# Fitting a minibinder to a mismatch-specific DNA glycosylase

The surface covered by this binder lay near the C-terminus of a mismatch-specific DNA glycosylase from Micrococcaceae. It took in the target's last helix, neighbouring strands and several loops, and offered a mixture of hydrophobic side chains, exposed backbone and charged groups. The binder was a helical miniprotein of 67 residues.

Target sequence: MAGEKLPDIMGPDLGVVFVGASAGKRSAEAGHYYSNGGNRFYRWLHETGFTPNLLKPTDDHLLPVFGIGLTDLSKTYAGMDGSEEQSDSFDCKGLIDRLTTLRPKVVAFAGKLGVEASFGSFIGYFGDVHFGPQDWAVGESLVFVLPSTSSANPATRPLKGVNGLERPPVDYWHGLAAFLDR

Starting binder: MDLAELAAKKFKEFKEANPDGTFLEFLDIVFEVHAESGKDPVIVAELFGTPEQKERAAEKYPEFYER

All structures and effects described here were computed by a structure prediction model, and nothing was measured in a lab. A script chose one or two replacements per design and applied them to the template, meaning the best design up to that point. Every replacement was in the binder.

## Along the target's C-terminal helix

Design 1 combined H34F in the binder's helix 2 with V44I in helix 3, and its predicted affinity was higher than that of the starting binder. H34 had rested against the target's F179 and hydrogen-bonded to its backbone. Phenylalanine gave up that bond but stayed against F179, while isoleucine met the target's A178 and F179 as valine had, with an extra carbon. Elsewhere, the binder's D2 gained a salt bridge to the target's K105, and the binder's F23 lost touch with the target's L142 and F179.

More hydrophobic bulk around F179 plausibly helped, although neither replacement was tested alone. Both were carried forward in the new template.

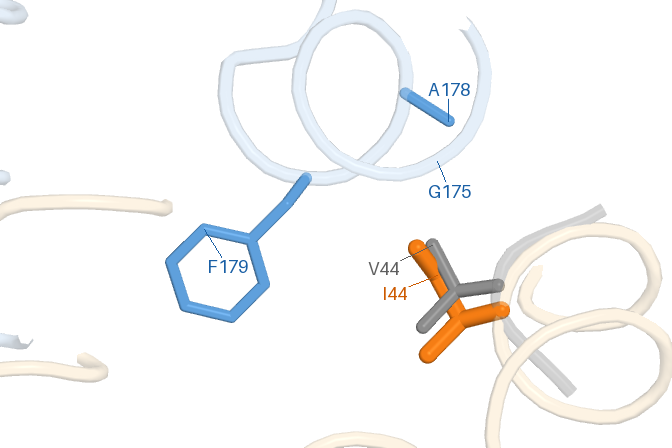
V44I beside the target's G175, A178 and F179, with the old side chain in gray, the new one in orange and target residues in blue. Each close-up shows one of several predicted models, with close polar atoms joined by dashes; some don't hold up in repeat predictions, and the text doesn't count them.

Design 2 paired A8L in helix 1 with L47R in helix 3, and computed binding went down sharply. Leucine at position 8 kept alanine's contact with the target's L142 and also reached S141. The binder's L47 had lain against the target's R167, D171 and H174, with a backbone hydrogen bond to N163. Arginine lost that bond, formed one to the backbone of D171, and brought its positive charge close to R167. Repulsion between the arginines was a reasonable suspect, but crowding at position 8 could also have contributed. Neither replacement was kept.

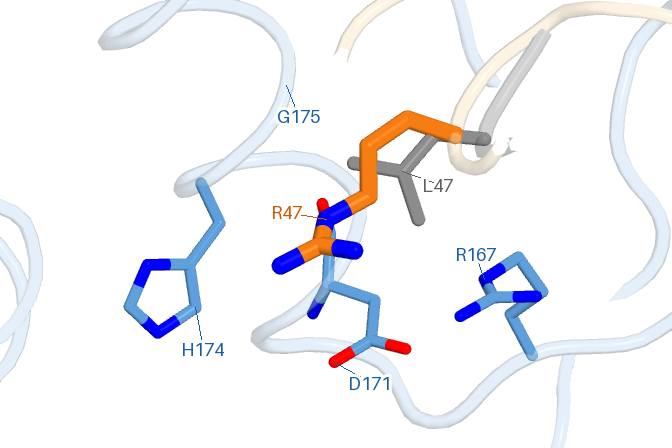
L47R among the target's R167, D171, H174 and G175.

With F48V in helix 3, design 3 had lower predicted affinity than the template. The phenylalanine had spanned several parts of the target: G132 and P133 in a loop, F144 in a strand and G175 in the helix. Valine still touched P133 and G175 and gained a backbone hydrogen bond to N163, but it no longer reached G132 or F144. Glycines leave room for a flat ring to approach the backbone, and the short, branched valine probably left some of that room empty.

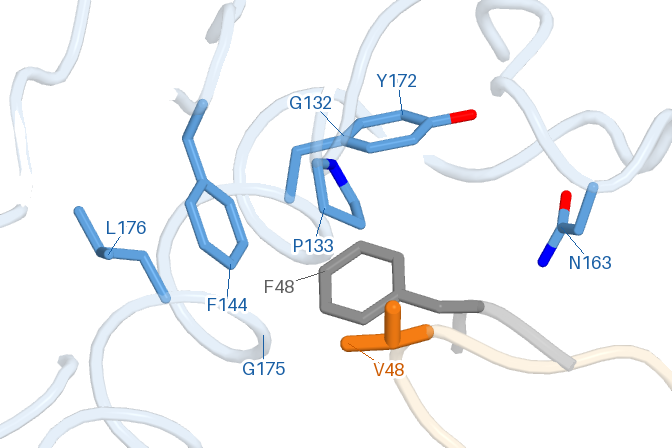
F48V with surrounding target residues, including G132, P133, F144 and G175.

Design 4 carried L47A alone, and computed binding stayed about level. Alanine only grazed the target's N163, R167 and G175, giving up leucine's fuller contacts, and the salt bridge from the binder's D2 to the target's K105 disappeared too. The leucine side chain apparently contributed less than its place in the interface suggested. This also made the mere loss of leucine an unlikely explanation for design 2. With nothing gained, the template retained L47.

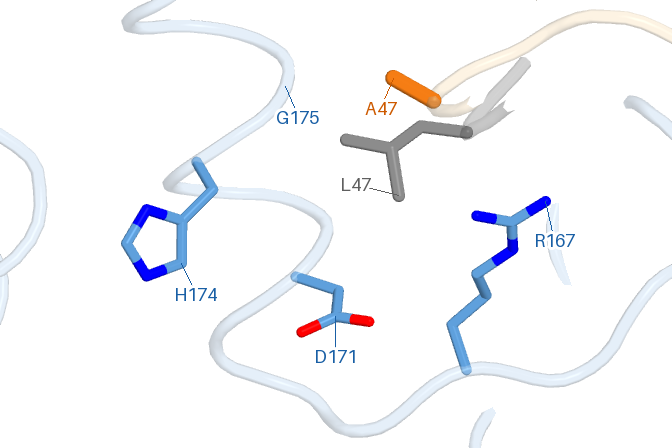
L47A facing the target's R167, D171, H174 and G175.

## Across the strand and its neighbouring loops

Design 5 made two replacements in helix 1, A7G and K15M, and predicted affinity was far lower. A7 had sat against the target's F179, and K15 had donated a hydrogen bond to the backbone of the target's D135. Neither new residue held a lasting contact, and the binder's A8 and F11 also parted from the target's L142 and D135, respectively. Glycine removes a methyl group and tends to loosen helices, while methionine lacks lysine's hydrogen-bonding amine. Either change, or both, could have caused the drop.

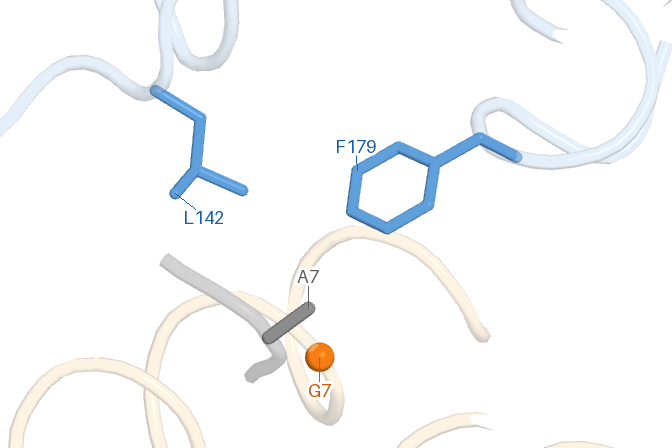
A7G near the target's L142 and F179.

Computed binding also went down steeply in design 6, which introduced F11W in helix 1. Phenylalanine had fitted against both D135 and L142 of the target, whereas tryptophan held only L142. The binder's F23 regained its own contact with L142, evidently without making up the difference. Tryptophan preserves aromatic character, so the likely difficulty was shape: its larger double ring may have sat poorly between loop and strand.

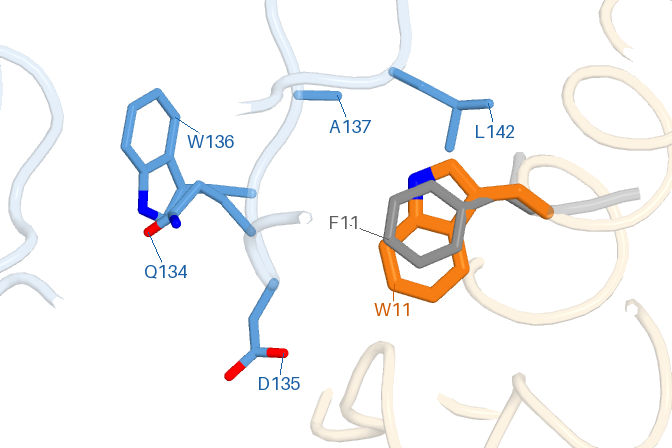
F11W beside the target's L142 and the stretch from Q134 to A137.

Design 7 placed L24D near the start of helix 2, and predicted affinity came out much lower. Leucine had leaned on the target's loop residue N163, but aspartate found no stable partner. Helix 1 contacts changed as well: the D2 salt bridge was lost, A4 reached the target's L180, and F11 traded the target's D135 for A137. A short, charged side chain is costly to shield from water and was probably a poor substitute for leucine's nonpolar surface. Design 1 remained the template.

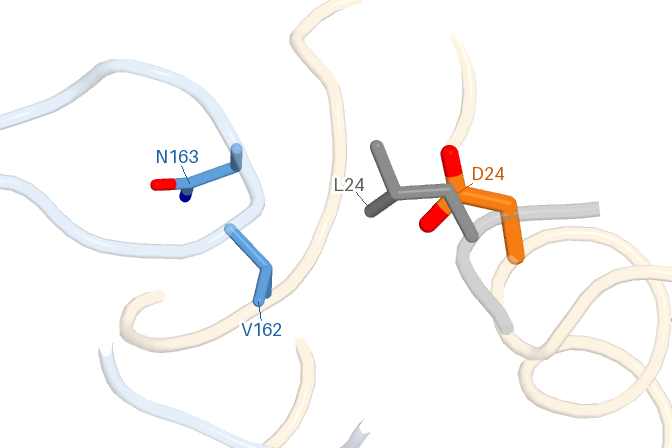
L24D next to the target's V162 and N163.

## Around the rim of the interface

Design 8 changed two binder loop positions through D2E and G49Q, and computed binding went down by a wide margin. Although glutamate carried the same charge as aspartate, it did not maintain the salt bridge to the target's K105. Glutamine preserved the backbone hydrogen bond from position 49 to the target's N163, but other contacts went, including those from the binder's K15 to D135 and from its I44 to A178.

Glycine permits turns that other residues find strained, so G49Q may have disturbed the end of helix 3. The same salt bridge had vanished harmlessly in design 4, which pointed the same way without isolating the cause.

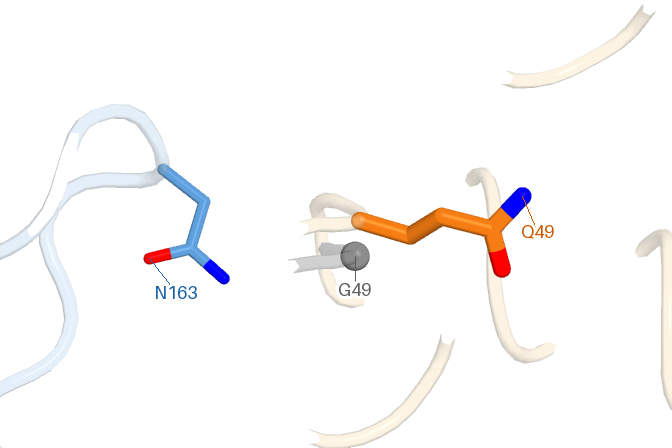
G49Q alongside the target's N163.

In design 9, E46W in helix 3 left predicted affinity lower. The backbone hydrogen bond to the target's R167 survived, and tryptophan added side-chain contact with that arginine, while the binder's L47 picked up the target's G175. These gains did not explain the decline. One possibility was that glutamate's negative charge had suited the neighbourhood of R167, with which it had formed a salt bridge in the starting binder.

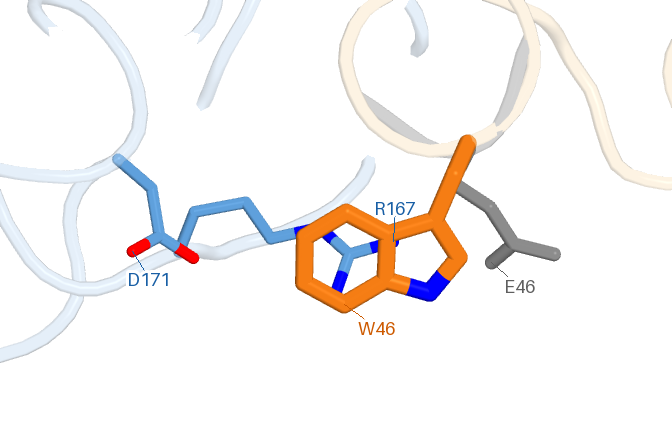
E46W with the target's R167 and D171.

Design 10 introduced S37L in helix 2, and computed binding went up. Neither serine nor leucine made sustained contact with the target, and the only new interaction was between the binder's F48 and the target's Y172. Leucine favors helices more than serine does, so it may have steadied the binder and subtly adjusted how it sat, although the contacts alone could not establish that. This design became the template, carrying H34F, S37L and V44I.

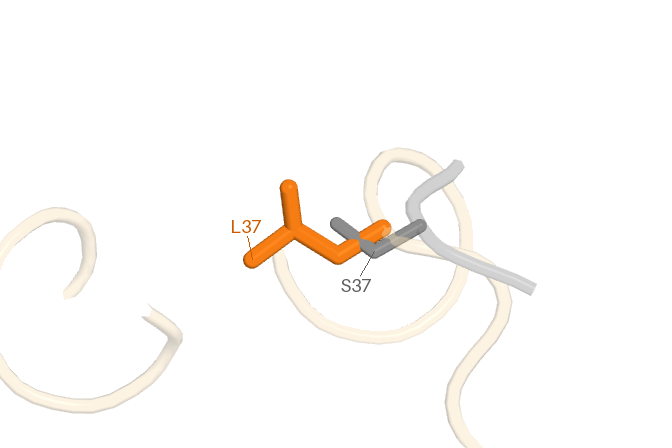
S37L on the binder, with no target residue near enough to be drawn.

## The patch around the target's L142 and F179

Design 11 tested F11R on the new template, and predicted affinity was far lower. Arginine still touched the target's L142, but exchanged the ring's close fit against D135 for a hydrogen bond to its backbone. Meanwhile, the binder's K15 lost its own bond to that backbone, and its A4 lost contact with the target's F179. In effect, a new hydrogen bond stood in for an old one, and a flexible, charged chain probably covered the hydrophobic L142 less well than a ring had.

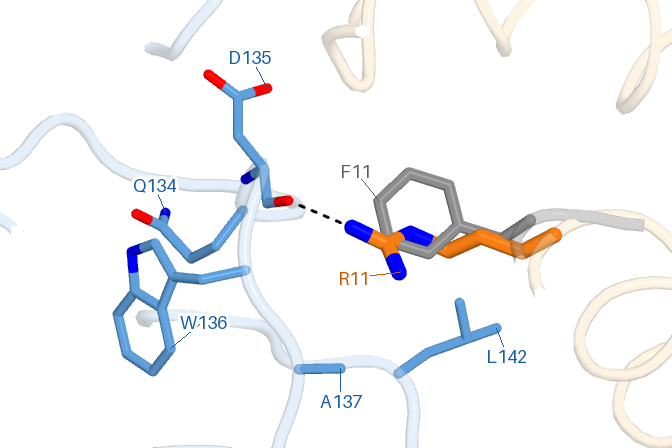
F11R near the target's Q134, D135, W136, A137 and L142.

The replacement I44A, in design 12, sent computed binding down sharply. From helix 3, isoleucine had covered the target's A178 and F179, and alanine was too short to stay in touch with either. The binder's A4 also came away from F179. This single replacement supported the idea that position 44 needed hydrophobic bulk, though it did not show whether V44I had caused the gain in design 1.

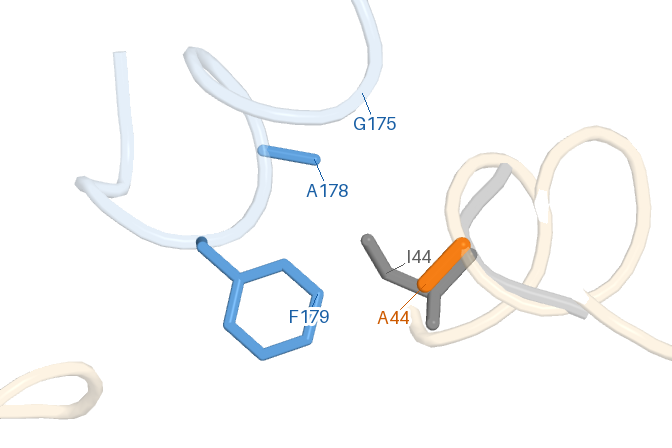
I44A opposite the target's G175, A178 and F179.

Design 13 combined A7L with F11R in helix 1, and its predicted affinity was much lower than the template's. Leucine maintained alanine's contact with the target's F179, while arginine again touched L142 and bonded to the backbone of D135. The binder's D2 and A4 lost their holds on the target's K105 and F179, respectively. Because F11R alone had produced a large drop, little could be concluded about A7L except that it offered no rescue.

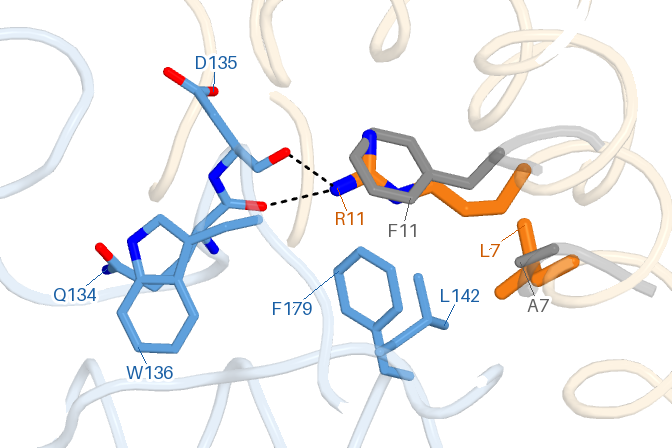
A7L and F11R with target residues including D135, L142 and F179.

In design 14, F11R came with P51E in helix 4, and computed binding again went down heavily. Position 51 had no settled partner on the target as either proline or glutamate. Arginine behaved as before, the binder's K15 lost its bond to the target's D135, and the binder's I43 slipped off A178. F11R was probably enough to account for the result, leaving the effect of P51E unresolved. The template was still design 10.

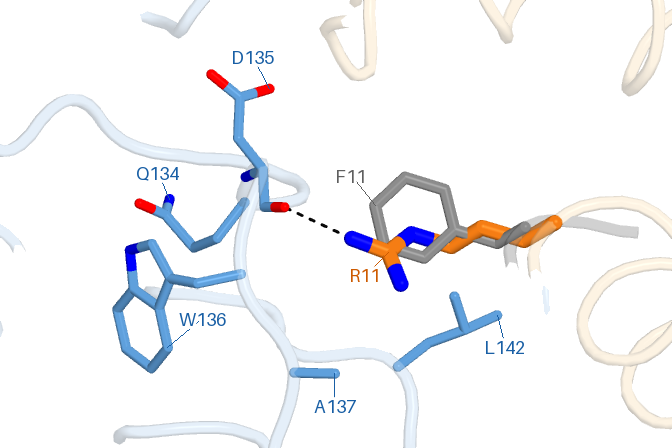
F11R beside the target's L142 and the loop around D135.

## Facing the target's loops

Design 15 put L24Y into helix 2, and predicted affinity was far lower. Tyrosine gave up leucine's contact with the target's N163 and made only a glancing approach to D135, while the binder's I43 lost the target's A178. A small charged residue and a large aromatic one had now both lost N163 from this position, suggesting a preference for a medium-sized aliphatic side chain.

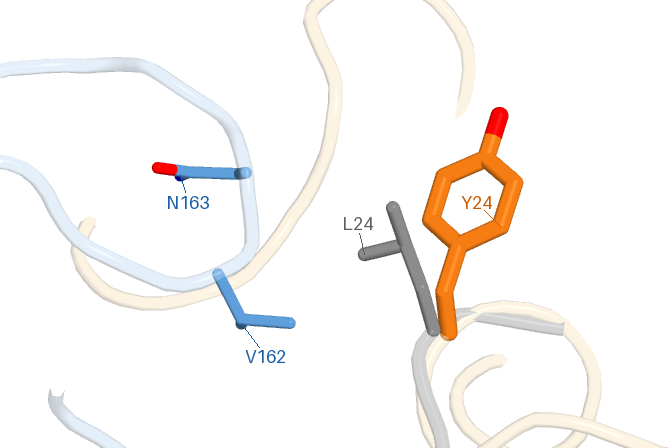
L24Y by the target's V162 and N163.

Computed binding went down with F48L in design 16. Leucine kept the target's F144 and G175, and added contact with F179 and a backbone hydrogen bond to N163, but it let go of G132, P133 and Y172. Other contacts were reshuffled, with gains at the binder's L47 and P51 and losses at D2, A4 and I43. As with valine, being hydrophobic seemed insufficient, since neither smaller residue reproduced the ring's span across loop, strand and helix.

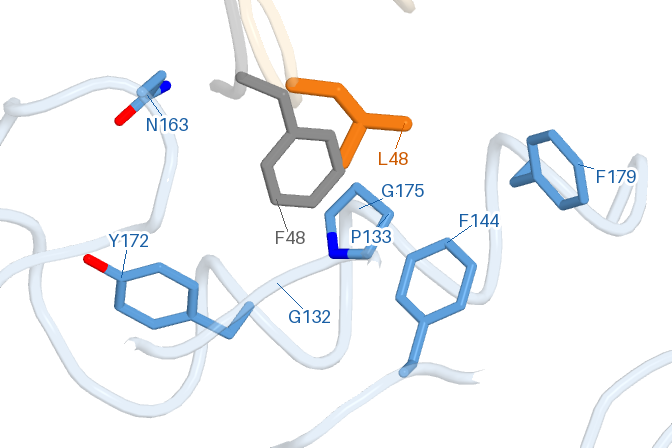
F48L amid target residues including G132, P133, F144, Y172 and F179.

Design 17 carried F11Y, and its predicted affinity was lower than the template's. Tyrosine stayed on the target's L142 but met A137 and S141 in place of D135. Contacts shifted along helix 1 too, including loss of the D2 salt bridge. The penalty was milder than with tryptophan or arginine, consistent with tyrosine's closer resemblance to phenylalanine, yet even an added hydroxyl appeared to unsettle the fit.

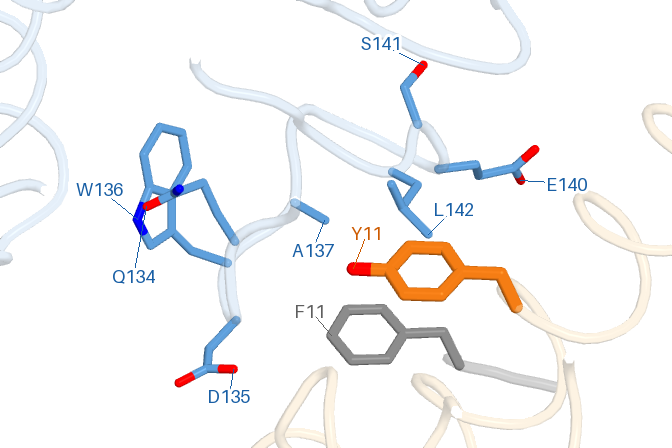
F11Y with nearby target residues, including D135, A137, S141 and L142.

## The whole interface

The best design overall was design 10, which differed from the start by H34F, S37L and V44I. Its predicted affinity was higher than the starting binder's, and its interface was modelled with confidence.

Final binder: MDLAELAAKKFKEFKEANPDGTFLEFLDIVFEVFAELGKDPVIIAELFGTPEQKERAAEKYPEFYER

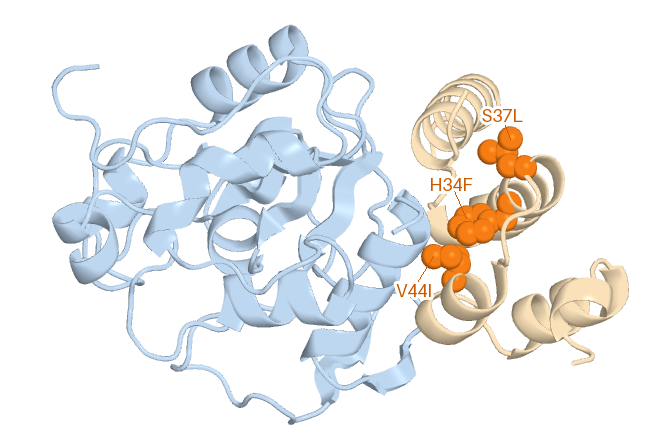
The final complex, with the target in pale blue, the binder in pale orange and the side chains that differ from the start as orange spheres.

## What this target wants from a binder

The predictions favored hydrophobic cover for the target's A178 and F179, supplied by a substantial side chain at binder position 44 together with F34, A7 and I43. They also favored phenylalanine at position 11, against the target's D135 and L142, and at position 48, reaching from the target's G132 and P133 to F144 and G175. Leucine was preferred at position 24, beside the target's N163, and at position 37, away from direct contact.

Polar contacts bordered this core in the best model. The binder's D2, K12 and K39 formed salt bridges with the target's K105, E140 and D181, and hydrogen bonds engaged the target's D135, N163 and R167, although their individual worth was mostly untested. Glutamate did better than tryptophan at binder position 46, while position 47 tolerated alanine.

The predictions argued against shrinking positions 44 or 48, putting a larger or more polar residue at 11, or placing aspartate or tyrosine at 24. Less certainly, because the evidence came from paired replacements, they also discouraged a positive charge next to the target's R167 and the loss of the binder's A7 methyl group, K15 amine or G49 flexibility.